Interviewer: The target is the ethanolamine utilization protein EutM from Myxococcia: MAEALGMIECMSFPAILEAADVMLKLATVQFISIEKTGGGCVTVLVSGELRAVKDAIELGVQAAEKVGEVLSLHVIDNAHPALFEHMKQSTSRL

The starting design is a nanobody, numbered sequentially rather than by an antibody scheme: QVQLQESGGGLVQAGGSLRLSCAASGSISSINIMGWYRQAPGKQRELVAHSYRNGATNYADSVKGRFTISRDNAKNTVYLQMNSLKPEDTAVYYCNALIKGASDIARRYWGQGTQVTVSS

In silico complex, binder last:
């Protein structure tokens, strides 16, 4: 099964936690990781079917914007399996 | 290249109305959040209103009941209907949007601003 990968980048960790919590509670997506992307920016990554990831991103952006500023978002349809393997390895080191 | 252009600002008497428009142009594949911020001289820029793609809206307390945000996704345009204007509403109003342009990454863009002046 091909999966989509969804990403939200924020200026603050509290904003990203709010986005992640809402996405996982209200959309059928799997949590992958939260990454510090430099300059104080933080990104949450989720996966699932394309429609579910798109829905999650919309809900997560709304949630994050109540707490902080969303800088960017991205959705990759049919993400290459190697991307998921790499990111799963990264999260195991937290 | 993506650009946001505000229009509809101007001088209006207290109690009057204005409608601001902001059109997004360029290579646009989708727009998520569109909104309005304002900055009065000597003050910090503040949120006025957000419009989310799913139809939800959010307003600053100082404008609730007086201002209405709306959007026309077919025209990539957001509007701010400002009623019962007060001198305190005098500011430069900035359009803002989270836009996916030619790349698959959506990023935040700002307009150049439009002056709104409310006289007593």

How does it sit?

Designer: The prediction cannot place it reliably. All the structures and outcomes here are computed, and none is measured.

Interviewer: What is the expected outcome of p.Arg107Ser with p.Arg108Ile, in the binder's CDR3?

Designer: Binding is predicted to diminish. Two positive charges go, but neither design docks convincingly, so contacts cannot explain it. The start remains the incumbent, our best so far.

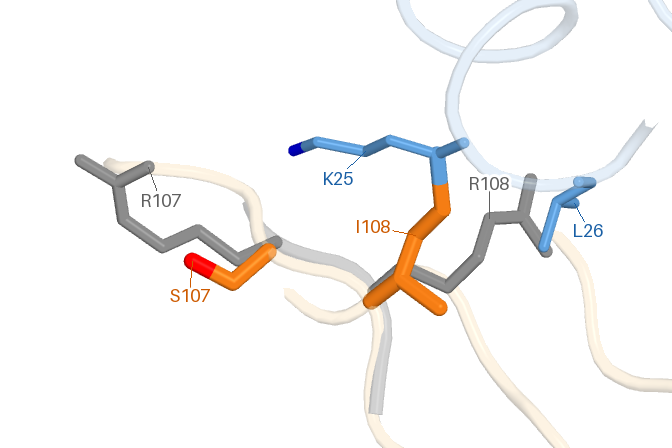
The p.Arg107Ser and p.Arg108Ile sites with target Lys25 and Leu26, the old binder overlaid on the new pose, with old side chains gray, new ones orange and target residues blue. These views use one predicted model apiece and draw its polar contacts as dashes; some don't hold up in repeat predictions, and the text doesn't count them.

Interviewer: Is a mutant pairing p.Arg53Asp in CDR2 with p.Arg108Ile predicted to be a stronger or weaker binder?

Designer: Weaker in the prediction, and still without a settled position. Both mutants so far remove Arg108, but neither isolates its effect.

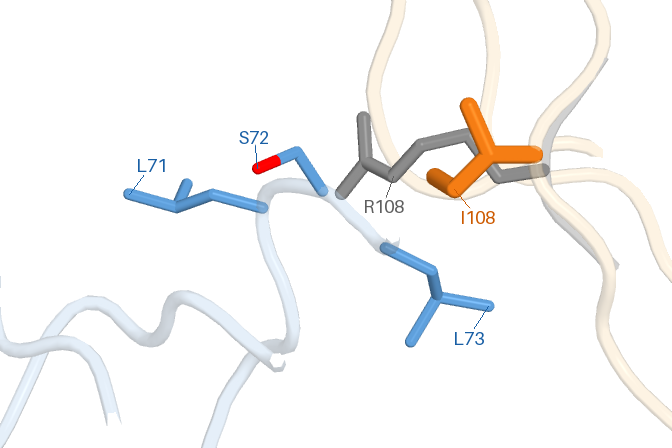
The p.Arg108Ile site with target Leu71, Ser72 and Leu73, the old binder overlaid on the new pose.

Interviewer: Does p.Asn54Pro, in CDR2, strengthen or weaken the complex?

Designer: It is predicted to weaken it. Proline restricts the backbone and cannot donate a hydrogen bond, but with the placement still uncertain, the cause is unclear.

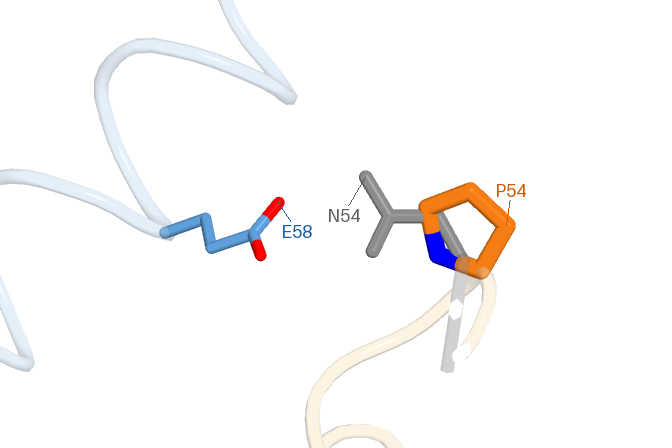
The p.Asn54Pro site with target Glu58, the old binder overlaid on the new pose.

Interviewer: Can p.Asp104Pro, in CDR3, be regarded as beneficial?

Designer: Yes, it is predicted to help, and it becomes the incumbent. A credible pose emerges, with Pro104 resting against His74 on a target strand and hydrogen bonding to it through the backbone. Proline may steady the loop, and losing a negative charge may suit this glutamate-rich face.

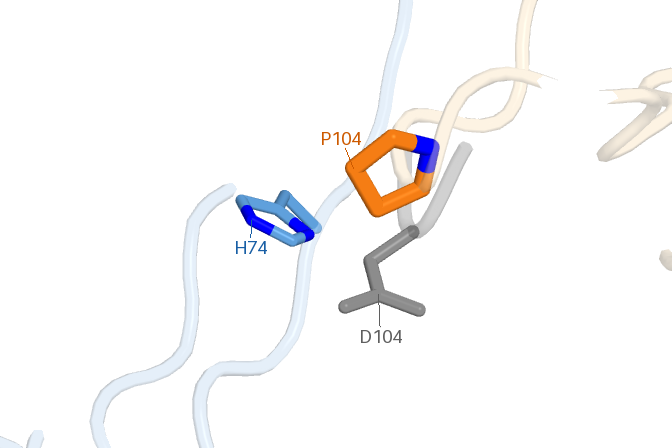
The p.Asp104Pro site with target His74.

Interviewer: What should we expect from p.His50Tyr, in CDR2?

Designer: A drop in predicted binding. His50 lies against Glu65 on the target's helix, and with tyrosine the pose becomes unreliable. The larger ring may not fit there.

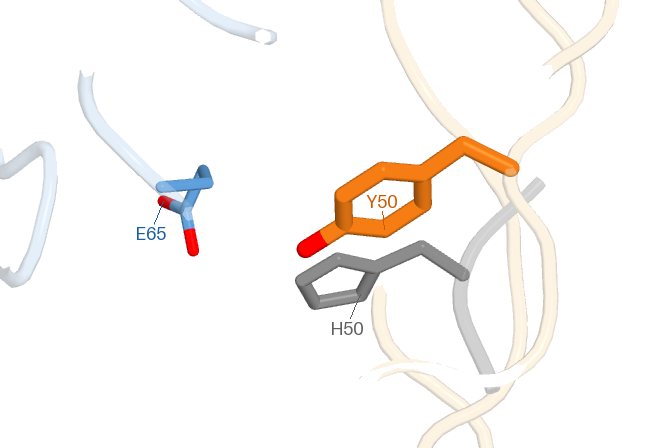
The p.His50Tyr site with target Glu65.

Interviewer: Is the CDR1 mutant p.Asn32Tyr stronger or weaker than the incumbent?

Designer: Much stronger in the prediction, so it takes over. Asn32 makes a hydrogen bond to target Glu58, whereas tyrosine lies against both Glu58 and Leu73, spanning helix and strand. The binder's Tyr52 also gains contact with Glu65, and its Asn54 a hydrogen bond to Gln62. The broad ring seems to seat the neighboring loop too.

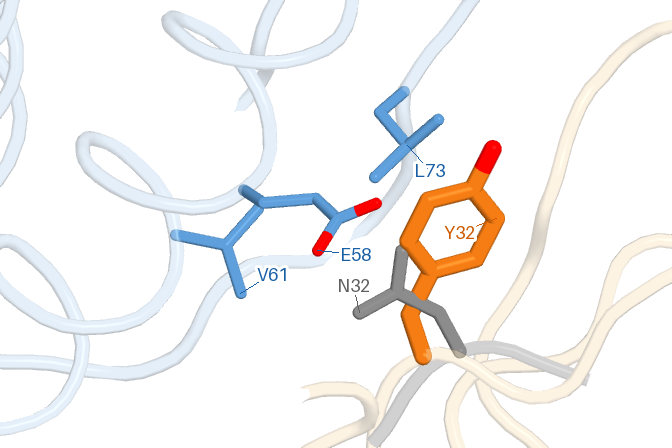
The p.Asn32Tyr site with target Glu58, Val61 and Leu73.

Interviewer: Does p.Tyr32Gln strengthen or weaken that complex?

Designer: It weakens the modelled complex greatly. Glutamine keeps the contact with target Leu73 but loses Glu58. A flexible amide apparently cannot replace the ring's flat surface.

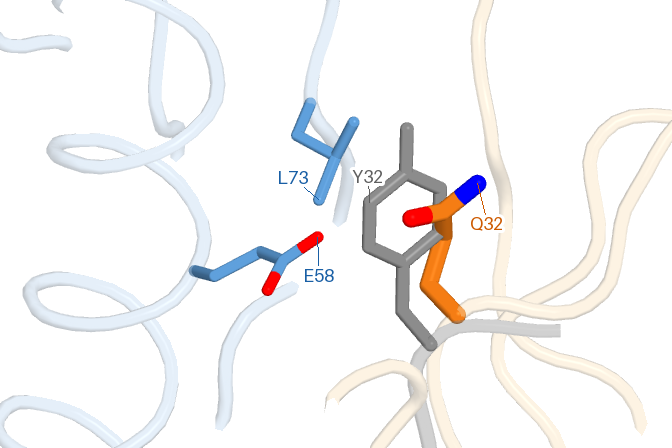
The p.Tyr32Gln site with target Glu58 and Leu73.

Interviewer: Is p.Tyr32Val together with p.Tyr52Gln beneficial?

Designer: No, it is predicted to be very detrimental. Val32 only grazes target Leu73, and Gln52 keeps Gln62 but loses Glu65. The binder's Arg53 loses its salt bridge to Glu58, Pro104 loses its hydrogen bond to His74, and Asn54 switches from Gln62 to Glu58. A new bond from binder Tyr37 to Glu65 does not compensate. Removing both rings seems to shift the interface, though their shares cannot be separated.

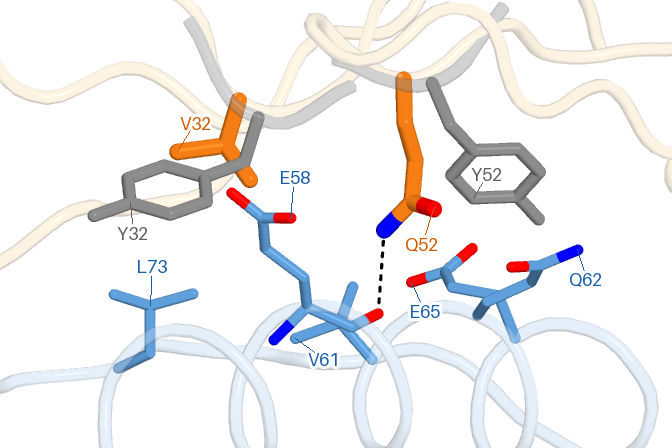
The p.Tyr32Val and p.Tyr52Gln sites with target Glu58, Val61, Gln62, Glu65 and Leu73.

Interviewer: What is the likely outcome of p.Tyr52His with p.Ala56His, both in CDR2?

Designer: Binding is predicted to weaken. His52 touches target Gln62 and Glu65 just as tyrosine does, and His56 meets Gln62 more fully than alanine. The contacts do not explain the decline.

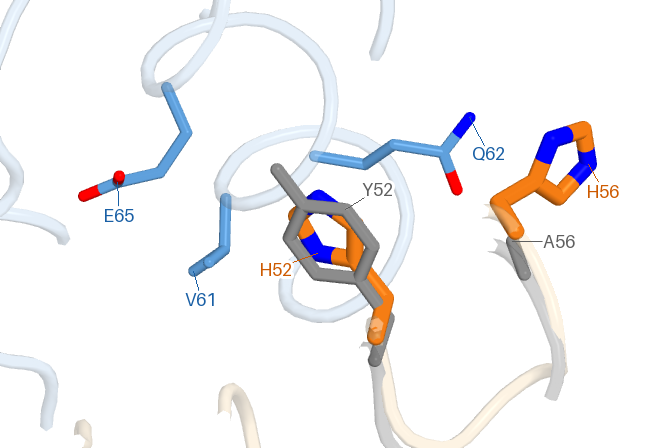
The p.Tyr52His and p.Ala56His sites with target Val61, Gln62 and Glu65.

Interviewer: Staying in CDR2, is p.Tyr52Phe with p.Asn58Leu stronger or weaker?

Designer: Stronger by prediction, and both mutations carry forward. Phe52 keeps target Gln62 and Glu65 and adds Val61. The binder's Asn58 has no lasting partner, but leucine leans on target Lys66, and His50 gains a hydrogen bond to Glu65. Nonpolar groups plausibly suit the valine and the carbon stems of the helix's long side chains, though neither mutation can be credited alone.

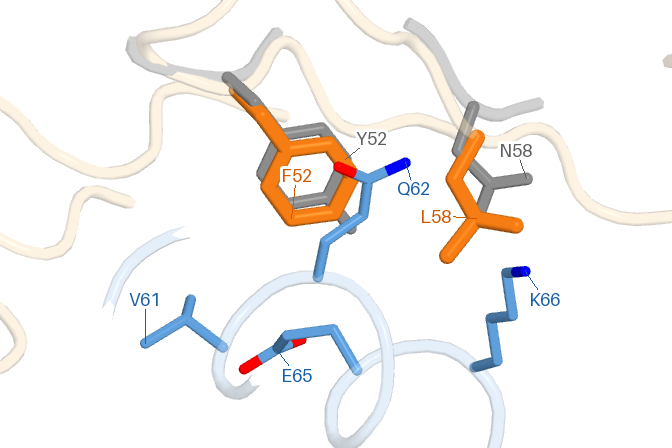
The p.Tyr52Phe and p.Asn58Leu sites with target Val61, Gln62, Glu65 and Lys66.

Interviewer: Does p.Leu98Tyr, in CDR3, strengthen or weaken the complex?

Designer: It is expected to weaken it severely. Leu98 nestles against target Val61 and Val70, and with tyrosine no dependable pose remains. That hydrophobic spot probably lacks room for a long ring with a polar tip.

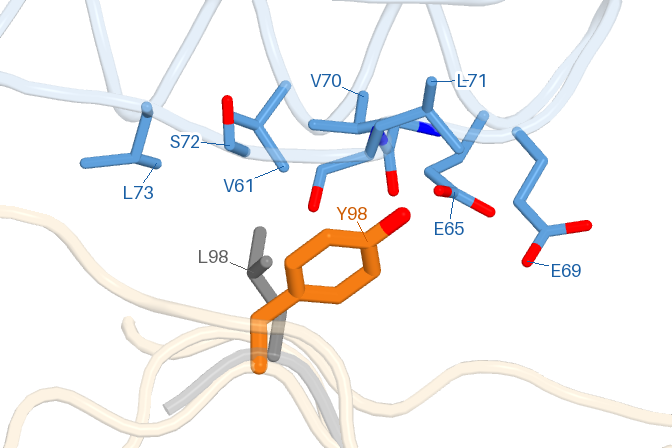
The p.Leu98Tyr mutant overlaid on the earlier design's pose, with target Val61, Glu65, Glu69, Val70, Leu71, Ser72 and Leu73.

Interviewer: Can p.Ala106Ile, also in CDR3, be considered beneficial?

Designer: No, the predicted harm is large. Like alanine, isoleucine touches target Leu73 and shares a backbone-to-backbone hydrogen bond with it. But the binder's Leu98 leaves Val61 and Val70 for Leu73. The added bulk may pull the loop out of its fit.

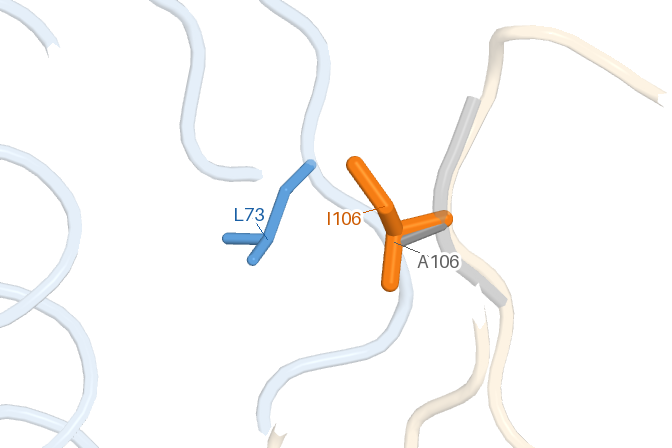
The p.Ala106Ile site with target Leu73.

Interviewer: What is expected of p.Ile33Arg, in CDR1?

Designer: Predicted binding is about unchanged, so the incumbent stays. Ile33 touches target Val61 and Glu65; arginine gives up Val61 and forms a salt bridge with Glu65. Meanwhile the binder's Arg108 loses its own bridge to Glu65 and its hydrogen bond to Val70's backbone, settling against Val70 and Leu71. It looks like one arginine merely displacing another.

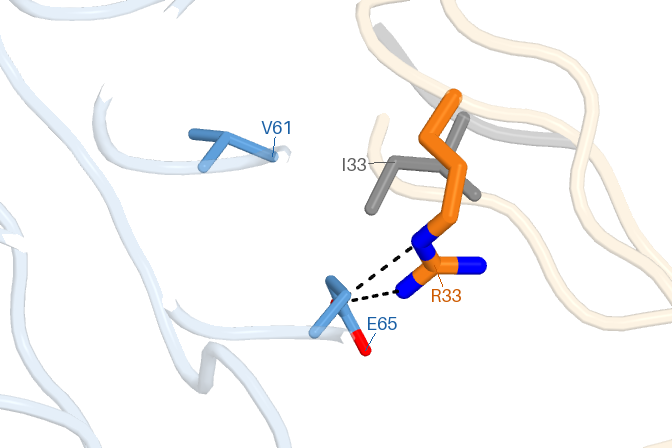
The p.Ile33Arg site with target Val61 and Glu65.

Interviewer: Is the CDR3 mutant with p.Arg107Lys and p.Arg108Trp stronger or weaker?

Designer: Far weaker, according to the prediction, which can no longer place it. Arg107 only brushes target Leu71, but Arg108 pairs with Glu65, lies along Glu69 and bonds to Val70's backbone. Tryptophan has no charge for that acidic patch, making it the likelier cause, though it is not isolated.

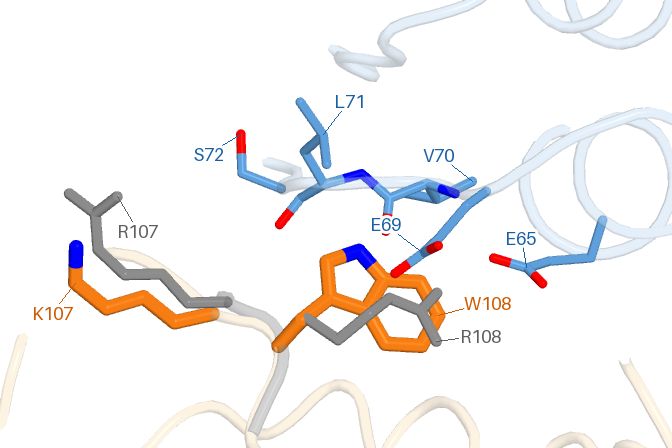
The p.Arg107Lys and p.Arg108Trp mutant overlaid on the earlier design's pose, with target Glu65, Glu69, Val70, Leu71 and Ser72.

Interviewer: Does p.Tyr32Ile strengthen or weaken the complex?

Designer: It weakens it sharply in the model. Isoleucine retains target Leu73 but not Glu58, and the binder's Leu98 loses Val61. With glutamine also falling short, the position seems to need the ring's reach and breadth, beyond hydrophobicity or polarity alone.

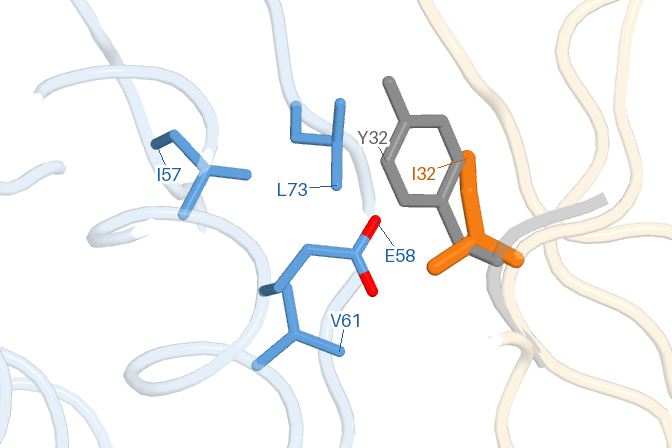
The p.Tyr32Ile site with target Ile57, Glu58, Val61 and Leu73.

Interviewer: Is p.Ile33Leu in CDR1, with p.Lys100Gln in CDR3, beneficial?

Designer: No, it is predicted to make little difference, and neither is kept. Leu33 holds target Glu65 but loses Val61, while position 100 has no stable partner either way. The binder's Pro104 leaves His74, but its Leu98 gains Leu73 and its Trp110 gains Glu69. These changes may roughly cancel.

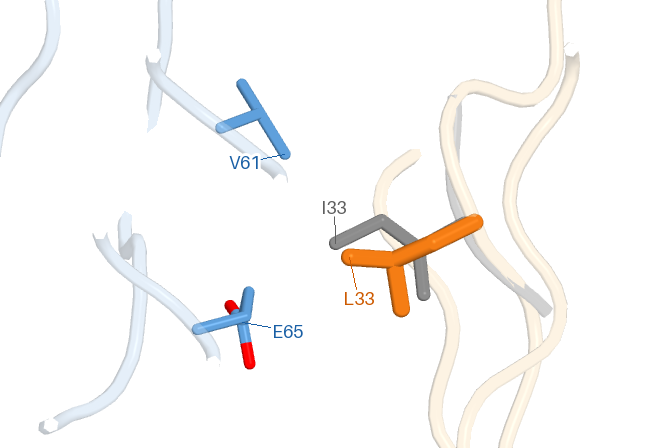
The p.Ile33Leu site with target Val61 and Glu65.

Interviewer: What is the expected outcome of p.Arg53Lys in CDR2 with p.Arg107Ile in CDR3?

Designer: About the same predicted binding, leaving the incumbent in place. Lysine preserves arginine's contact and salt bridge with target Glu58, so either positive side chain seems to serve. Ile107 skims Leu71 and Ser72, remaining as peripheral as the arginine.

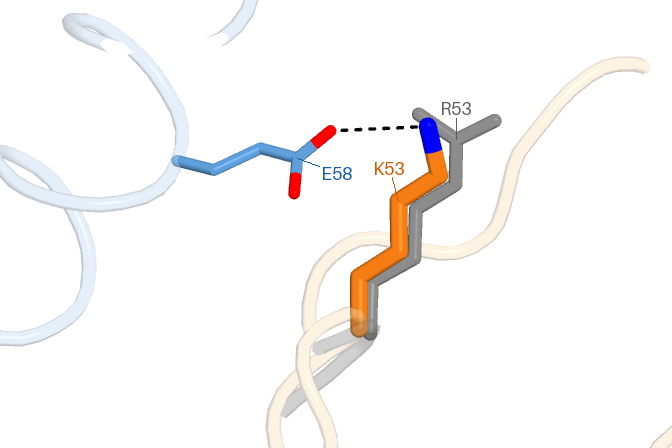
The p.Arg53Lys site with target Glu58.

Interviewer: Which design comes out best overall?

Designer: The one carrying p.Asn32Tyr, p.Tyr52Phe, p.Asn58Leu and p.Asp104Pro. It has a confidently modelled interface and is predicted to bind far better than the start.

Its sequence is: QVQLQESGGGLVQAGGSLRLSCAASGSISSIYIMGWYRQAPGKQRELVAHSFRNGATLYADSVKGRFTISRDNAKNTVYLQMNSLKPEDTAVYYCNALIKGASPIARRYWGQGTQVTVSS

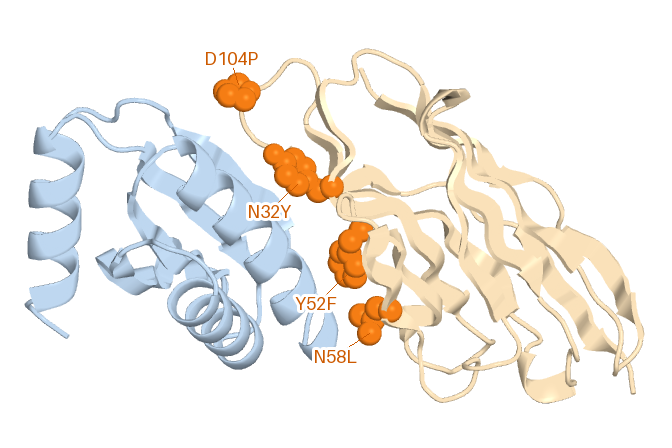
The whole final complex, with the target pale blue, the binder pale orange and side chains that differ from the start as orange spheres.

Interviewer: So what does this target want from a binder?

Designer: The predictions favor covering its helix and neighboring strand with well-fitted nonpolar groups, flanked by positive charges. The binder's Tyr32 spans target Glu58 and Leu73, and Leu98 fits against Val61 and Val70. Phe52 and Leu58, favored as a pair, cover the helix from Val61 to Lys66. Along the strand, Pro104 and Ile105 meet His74, while a small Ala106 bonds backbone to backbone with Leu73.

For the target's glutamates, the models favor arginine or lysine at binder position 53 for Glu58, Arg108 and His50 for Glu65, and framework Arg45 for Glu69. Asn54 supplies a hydrogen bond to Gln62. Binder positions 33, 100 and 107 look more tolerant.

The predictions argue against giving up the ring at 32, adding bulk at 50, 98 or 106, and putting proline at 54. Every mutant lacking Arg108 also fares worse, though always alongside another mutation.